# Nanobody substitutions at the interface with a ribosomal subunit interface protein

The target was the ribosomal subunit interface protein from Phycisphaerae.

Target sequence: MKIQINYGDVEGSDALAARVTESVESAIGRFEDRVTRVEVHLRDDKQGRSGPDDNRCTMEARPAGEQPFVVEARHSDLYQAVHDCAAKLKRATTRYFERKEEV

Starting nanobody, numbered sequentially along the chain: QWQLVESGGGLVQAGGSLRLSCTASGFAVSTNMLGWYRQTAGNEREWVALIMKDGSTLYADSVKGRFTISRDNAKNTVYLQMNSLKPEDTAVYYCTAWVKQSPGFVILYWGQGTPVTVSS

Structure prediction before any mutation:
């Protein structure tokens, strides 16, 4: 599974990259061999000041040979936006693969 | 093409030591973050240790004080020294790197993994 991190207008760092990677691995986890790629996009929607939900995290997961699914979260703290987005990704990934196993 | 090649895995008794090596090709270990993950059978990969571009290190709580990550920039190689090994440390160990592609864009690369078995 390949993980791509696009920082957008957020300043990248090793700590941020490590947190994003840990969050994606925890979210996809046991389905890692069935997902070819996760694309993470970060954005700081600030207009020169702090505000609620001014950071955005988008994660797109690509199952092998199938259409991707996308989740998004916003938060005033970038790391919390990543955490919340990964929680949504985990729920979406789990639901998707559990439905396939039932068929 | 960017590559990571792990070596140094094997069978070791509990309480023993092992040193893993990861040699990078196509990019410099000095200018990218590298690390080690591990995976036990039937579980997700978990991070173990990271070495950042500035040389600072971070460890998972389960290995803190027992494992040491280091790098040799001249050999373009990252090491994981594993001491006081426990049966719980049995896993496939993967070298990883966050390789900068362009400003604001990195891709995570994995090695093929090197198995480590710690017998009781």

None of these binders was made or assayed, so all structures and binding effects are predictions.

## CDR3 against the target's strand and helix

In trial 1, the binder with Gly104Lys in CDR3 was a stronger predicted hit than the starting design. Gly104 had formed a backbone hydrogen bond with target Tyr7. Lysine kept it and added a bond to the backbone of target Gly8, suggesting that this loop offered polar partners for a side chain. Elsewhere, binder Trp47 lost its hydrogen bond to target Glu22, and binder Trp110 its bond to the backbone of target Met1. The variant became the reference, the best design so far and the basis for further substitutions.

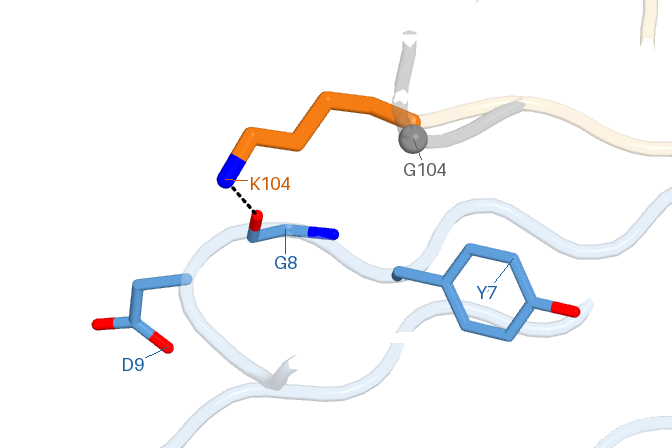
Gly104Lys beside target Tyr7, Gly8 and Asp9, with the old residue in gray, the new side chain in orange and target residues in blue. Dashes in these pictures mark polar contacts in a single prediction; only those that persist from model to model count as bonds in the text.

Trial 2 evaluated Trp98Val, also in CDR3, and this binder was predicted to bind far more weakly than the reference. Trp98 had rested against Ala17 and Thr21 of the target helix and hydrogen-bonded to Thr21. With valine, which is much smaller and has no polar group, the complex could not be modelled reliably.

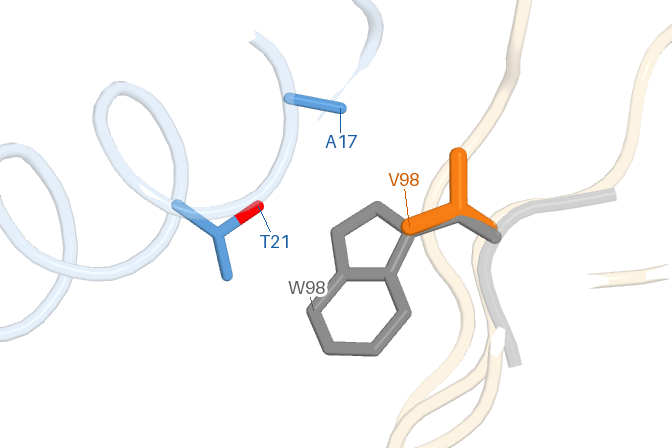
Trp98Val with target Ala17 and Thr21.

The Lys104Val variant of trial 3 was computed to engage the target less strongly than the reference did. The backbone bond to target Tyr7 persisted and binder Trp110 regained its bond to target Met1, but the bond to target Gly8 disappeared. A wholly nonpolar side chain may have been a poor match for this loop.

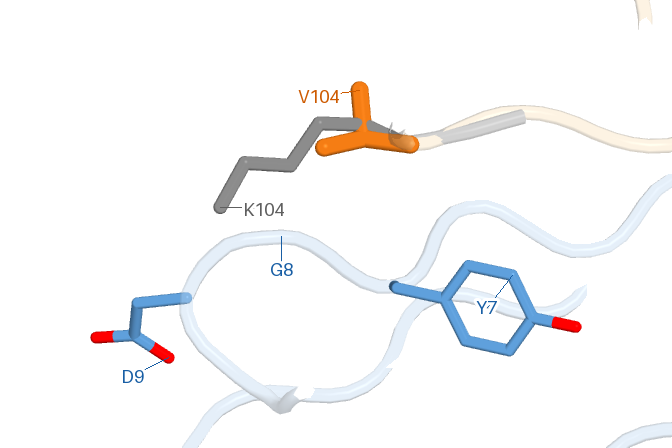
Lys104Val with target Tyr7, Gly8 and Asp9.

In trial 4, the binder with Trp98His was a weaker predicted hit than the reference. Histidine preserved both the packing against target Ala17 and Thr21 and the hydrogen bond to Thr21. Like tryptophan, it offers a ring NH, but its smaller ring probably covered less of the helix.

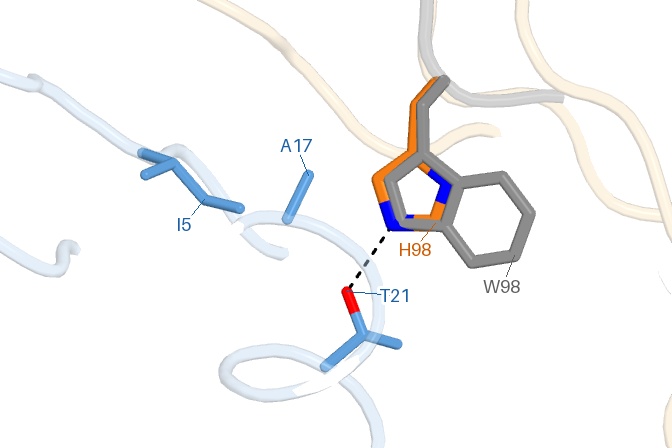
Trp98His with target Ile5, Ala17 and Thr21.

Trial 5 evaluated Val106Gln in CDR3, and predicted binding was weaker than for the reference. Val106 had paired its backbone with target Ile5, as neighbouring β-strands do, and leaned against target Tyr7. The variant gave no dependable structure. Glutamine is polar and less inclined to form a strand, and either property may have mattered.

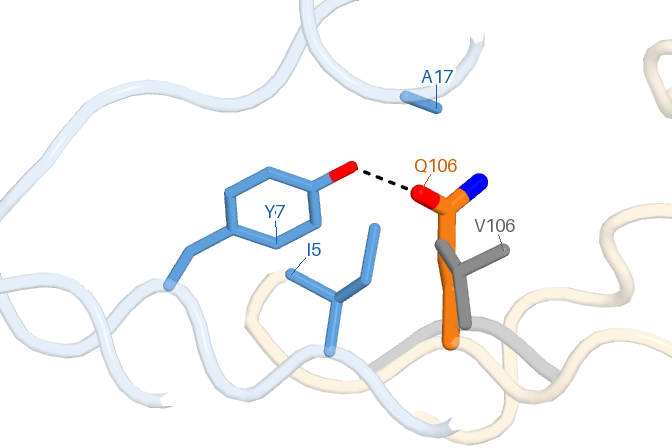
Val106Gln with target Ile5, Tyr7 and Ala17.

The Trp98Thr variant of trial 6 was predicted to engage the target far less strongly than the reference did. Its placement on the target was uncertain. Threonine can form hydrogen bonds, but was presumably too short to replace the indole against target Ala17 and Thr21.

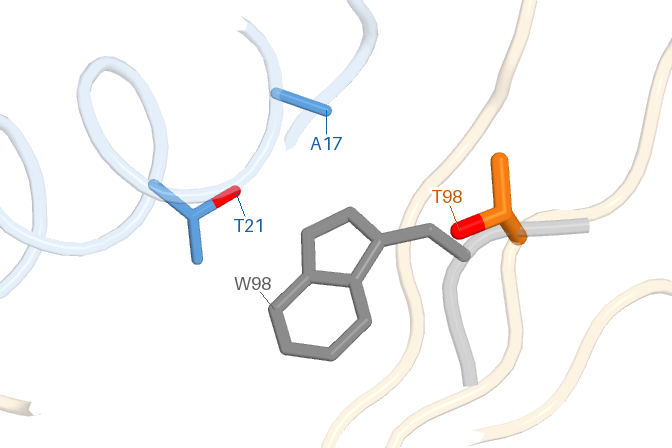
Trp98Thr with target Ala17 and Thr21.

In trial 7, the binder with Trp98Tyr was a far weaker predicted hit than the reference. No reliable complex emerged, although the side chain remained aromatic. Tyrosine carries its hydrogen-bond donor at the tip of the ring, a geometry that may not allow bonding to target Thr21 while covering Ala17.

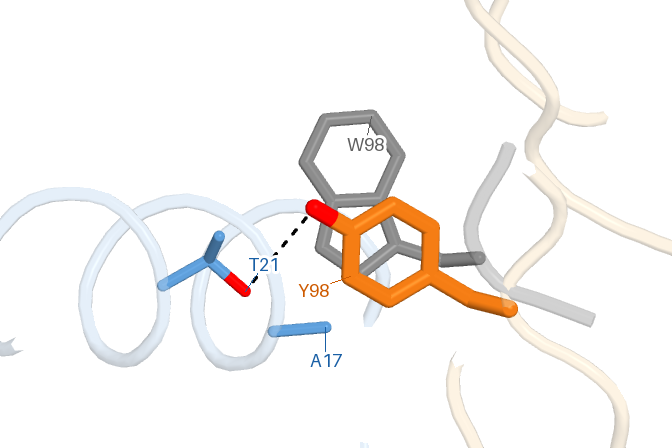
Trp98Tyr with target Ala17 and Thr21.

## CDR1 and the CDR3 strand

Trial 8 evaluated Met33Lys in CDR1, and this binder was expected to bind far more weakly than the reference. Met33 had lain against target Asp14, Ala17 and Ala18, whereas the variant could not be positioned with confidence. Despite the nearby acidic residue, a charge was probably costly against the nonpolar alanines.

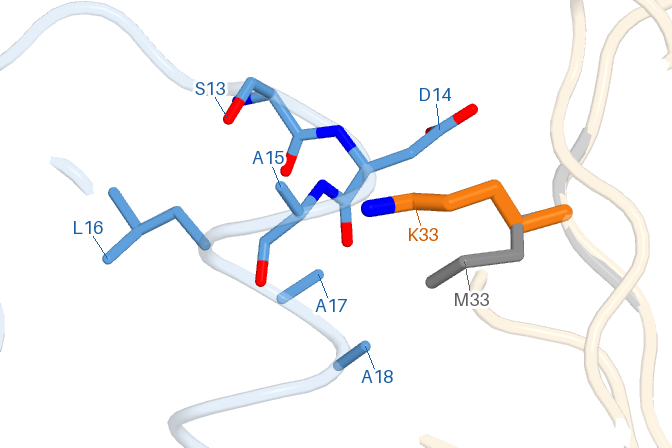
Met33Lys, laid onto the reference's pose, with target Ser13 through Ala18.

The Val106Phe variant of trial 9 was modelled as engaging the target far less strongly than the reference did. No trustworthy structure was obtained. Phenylalanine is hydrophobic like valine, so its bulk or shape was the likelier obstacle to fitting beside target Ile5 and Tyr7.

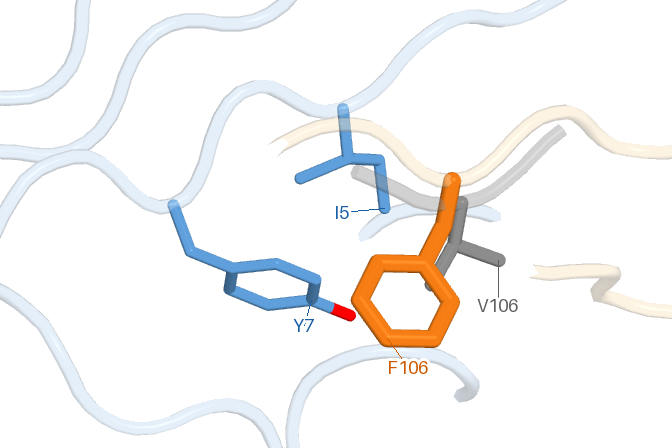
Val106Phe with target Ile5 and Tyr7.

In trial 10, the binder with Lys104Thr was a predicted hit comparable to the reference. Threonine kept the backbone bond to target Tyr7 and lost the bond to Gly8, while binder Trp110 recovered its bond to target Met1. Valine, similar in shape, had shown the same contacts yet fared worse, which pointed to a benefit from the hydroxyl group. Lys104 was retained.

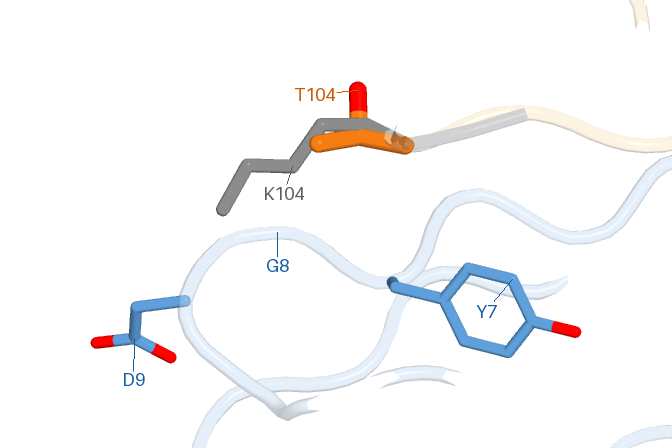
Lys104Thr with target Tyr7, Gly8 and Asp9.

Trial 11 evaluated Lys104Asn, and this binder was predicted to bind about as strongly as the reference, which stayed unchanged. The contacts shifted just as they had with threonine. The bond to target Gly8 thus appeared dispensable, and the residues favored at binder position 104 had polarity in common, with or without a charge.

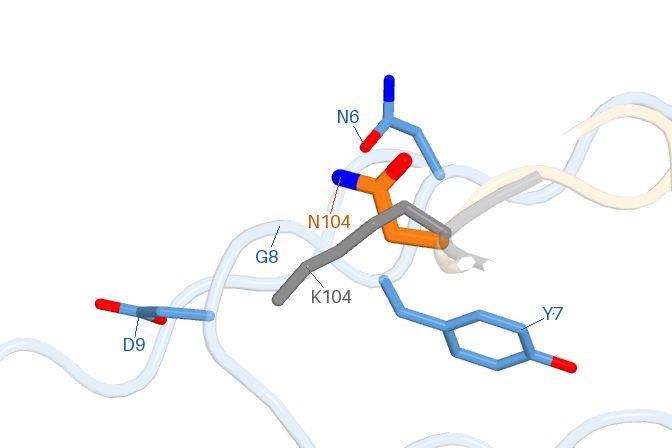
Lys104Asn with target Asn6, Tyr7, Gly8 and Asp9.

## CDR2 and CDR3 on the helix face

The Met52Ile variant of trial 12, altered in CDR2, was computed to engage the target less strongly than the reference did. Isoleucine still touched target Asp14, as methionine had, but neighbouring binder Lys53 no longer packed against that residue. The stiffer, branched side chain may have disturbed the fit at the start of the helix.

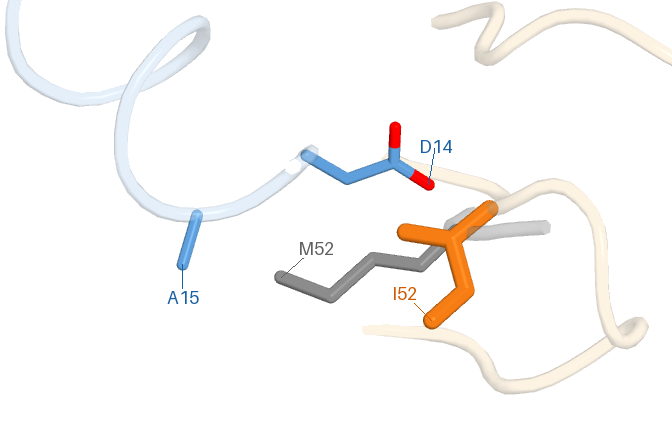
Met52Ile with target Asp14 and Ala15.

In trial 13, the binder with Trp98Phe was a far weaker predicted hit than the reference. Its binding mode was unresolved. Phenylalanine has no side-chain donor for target Thr21, and the milder loss with histidine suggested that a suitably placed ring NH mattered alongside the packing against Ala17 and Thr21.

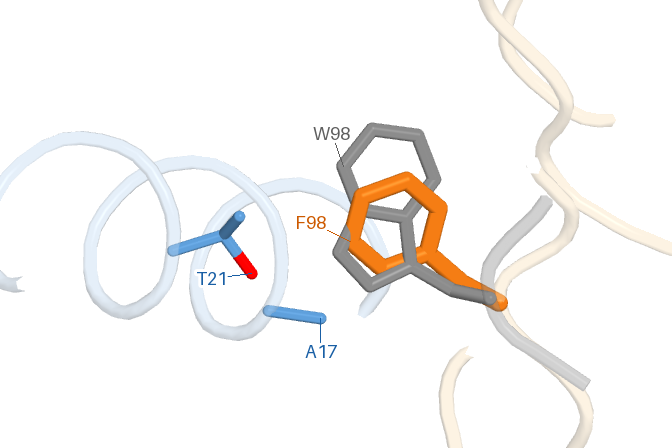
Trp98Phe with target Ala17 and Thr21.

## CDR3 along the target's N-terminal strand

Trial 14 evaluated Phe105Val, and this binder was predicted to bind far more strongly than the reference. Phe105 had contacted target Gln4 and Ile5, whereas valine touched only Gln4. Binder Ile107 lost its contact with target Lys2, and binder Trp110 regained its bond to the backbone of target Met1. These changes did not readily explain so large a gain. One possibility is that β-branched valine steadied the extended conformation in which CDR3 paired with the target strand. The variant became the reference.

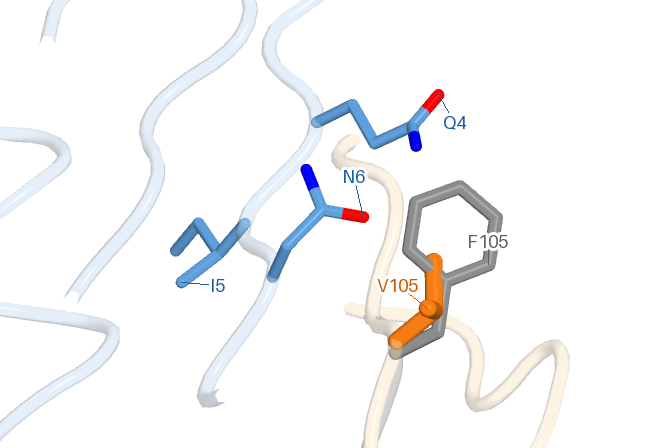
Phe105Val with target Gln4, Ile5 and Asn6.

The Leu108Val variant of trial 15 was predicted to engage the target more strongly than the new reference did. Both residues formed a backbone hydrogen bond with target Ile3 and packed against it, so the contacts did not distinguish them. Valine's greater preference for strands was again a plausible cause. This substitution was carried forward with Gly104Lys and Phe105Val.

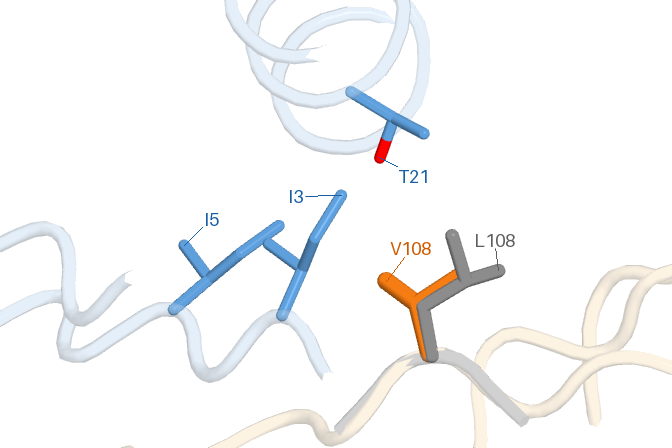
Leu108Val with target Ile3, Ile5 and Thr21.

In trial 16, the binder with Val106Tyr was a far weaker predicted hit than the reference. Tyrosine maintained the backbone bond to target Ile5 and the contact with Tyr7, although binder Trp110 lost its bond to target Met1. That loss alone seemed insufficient, since it had also accompanied the gain in trial 1. Together with Val106Phe, the result implied that a large ring fitted this position poorly.

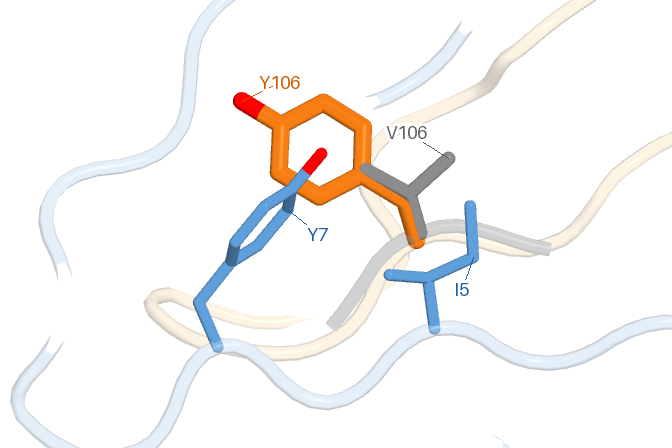
Val106Tyr with target Ile5 and Tyr7.

Trial 17 evaluated Val108Ile, and computed binding was about as strong as for the reference. Isoleucine kept the backbone bond and packing with target Ile3 and also reached target Ile5, without evident benefit. Valine and isoleucine are β-branched and leucine is not, so branching appeared to matter more than size. Val108 was retained.

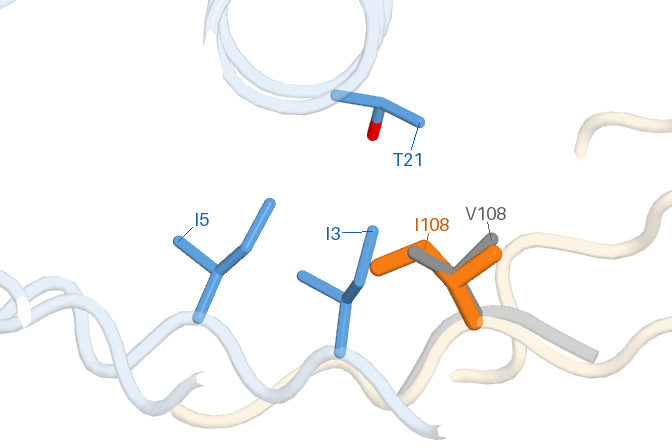
Val108Ile with target Ile3, Ile5 and Thr21.

## The target helix from Asp14 to Thr21

The Trp98Arg variant of trial 18 was expected to engage the target far less strongly than the reference did. It yielded no well-defined complex. Arginine is large and can donate hydrogen bonds, but its flexible, charged side chain was probably a poor substitute for an indole lying on target Ala17 and Thr21.

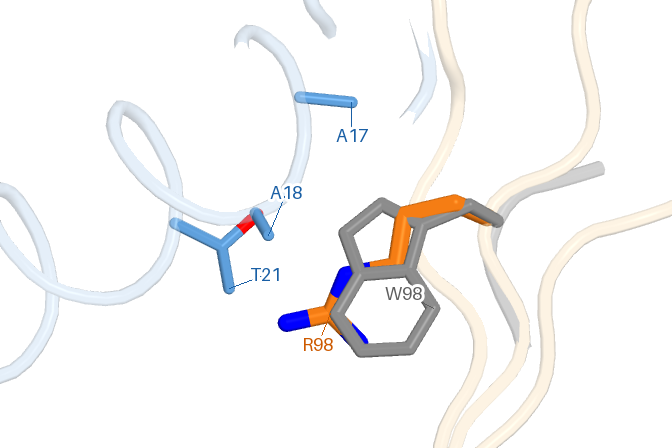
Trp98Arg, laid onto the reference's pose, with target Ala17, Ala18 and Thr21.

In trial 19, the binder with Lys53Ser in CDR2 was a predicted hit comparable to the reference. Lys53 had met target Asp14 through a backbone hydrogen bond, packing and a salt bridge. Serine kept the backbone bond and exchanged the rest for a further hydrogen bond to Asp14, which apparently compensated. Lys53 was retained.

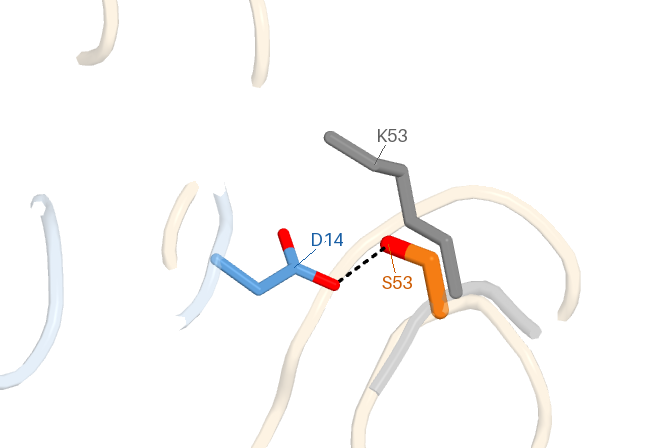
Lys53Ser with target Asp14.

## The interface as a whole

The best design was that of trial 15, which combined Gly104Lys, Phe105Val and Leu108Val. It was predicted to bind far more strongly than the starting design, and its interface was modelled with confidence.

Final sequence: QWQLVESGGGLVQAGGSLRLSCTASGFAVSTNMLGWYRQTAGNEREWVALIMKDGSTLYADSVKGRFTISRDNAKNTVYLQMNSLKPEDTAVYYCTAWVKQSPKVVIVYWGQGTPVTVSS

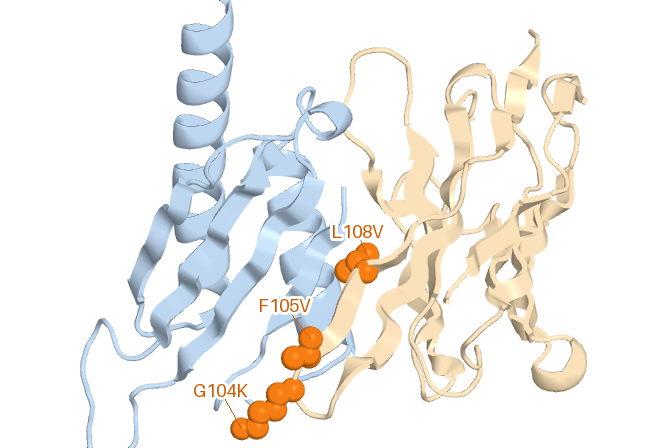
The final complex, with the target in pale blue, the binder in pale orange and the side chains that differ from the start as orange spheres.

The predictions favored a CDR3 that ran alongside the target's N-terminal strand, with binder positions 104, 106 and 108 bonded through the backbone to target Tyr7, Ile5 and Ile3. Compact β-branched residues suited this segment: valine at 105 and 106, and valine or isoleucine at 108. Phenylalanine at 105, aromatic rings or glutamine at 106, and leucine at 108 were disfavored. At 104, polar lysine, threonine or asparagine was preferred to glycine or valine.

On the target helix, the predictions favored keeping binder Trp98, which combined broad packing with a hydrogen bond to target Thr21. Every replacement tried was worse, histidine least so. Methionine was preferred to lysine at binder position 33 and to isoleucine at 52, while either lysine or serine at 53 served as a polar partner for target Asp14. Binder framework residues Tyr37, Glu44, Arg45 and Trp110 extended the modelled interface, including a salt bridge from Arg45 to target Glu32, but were not varied.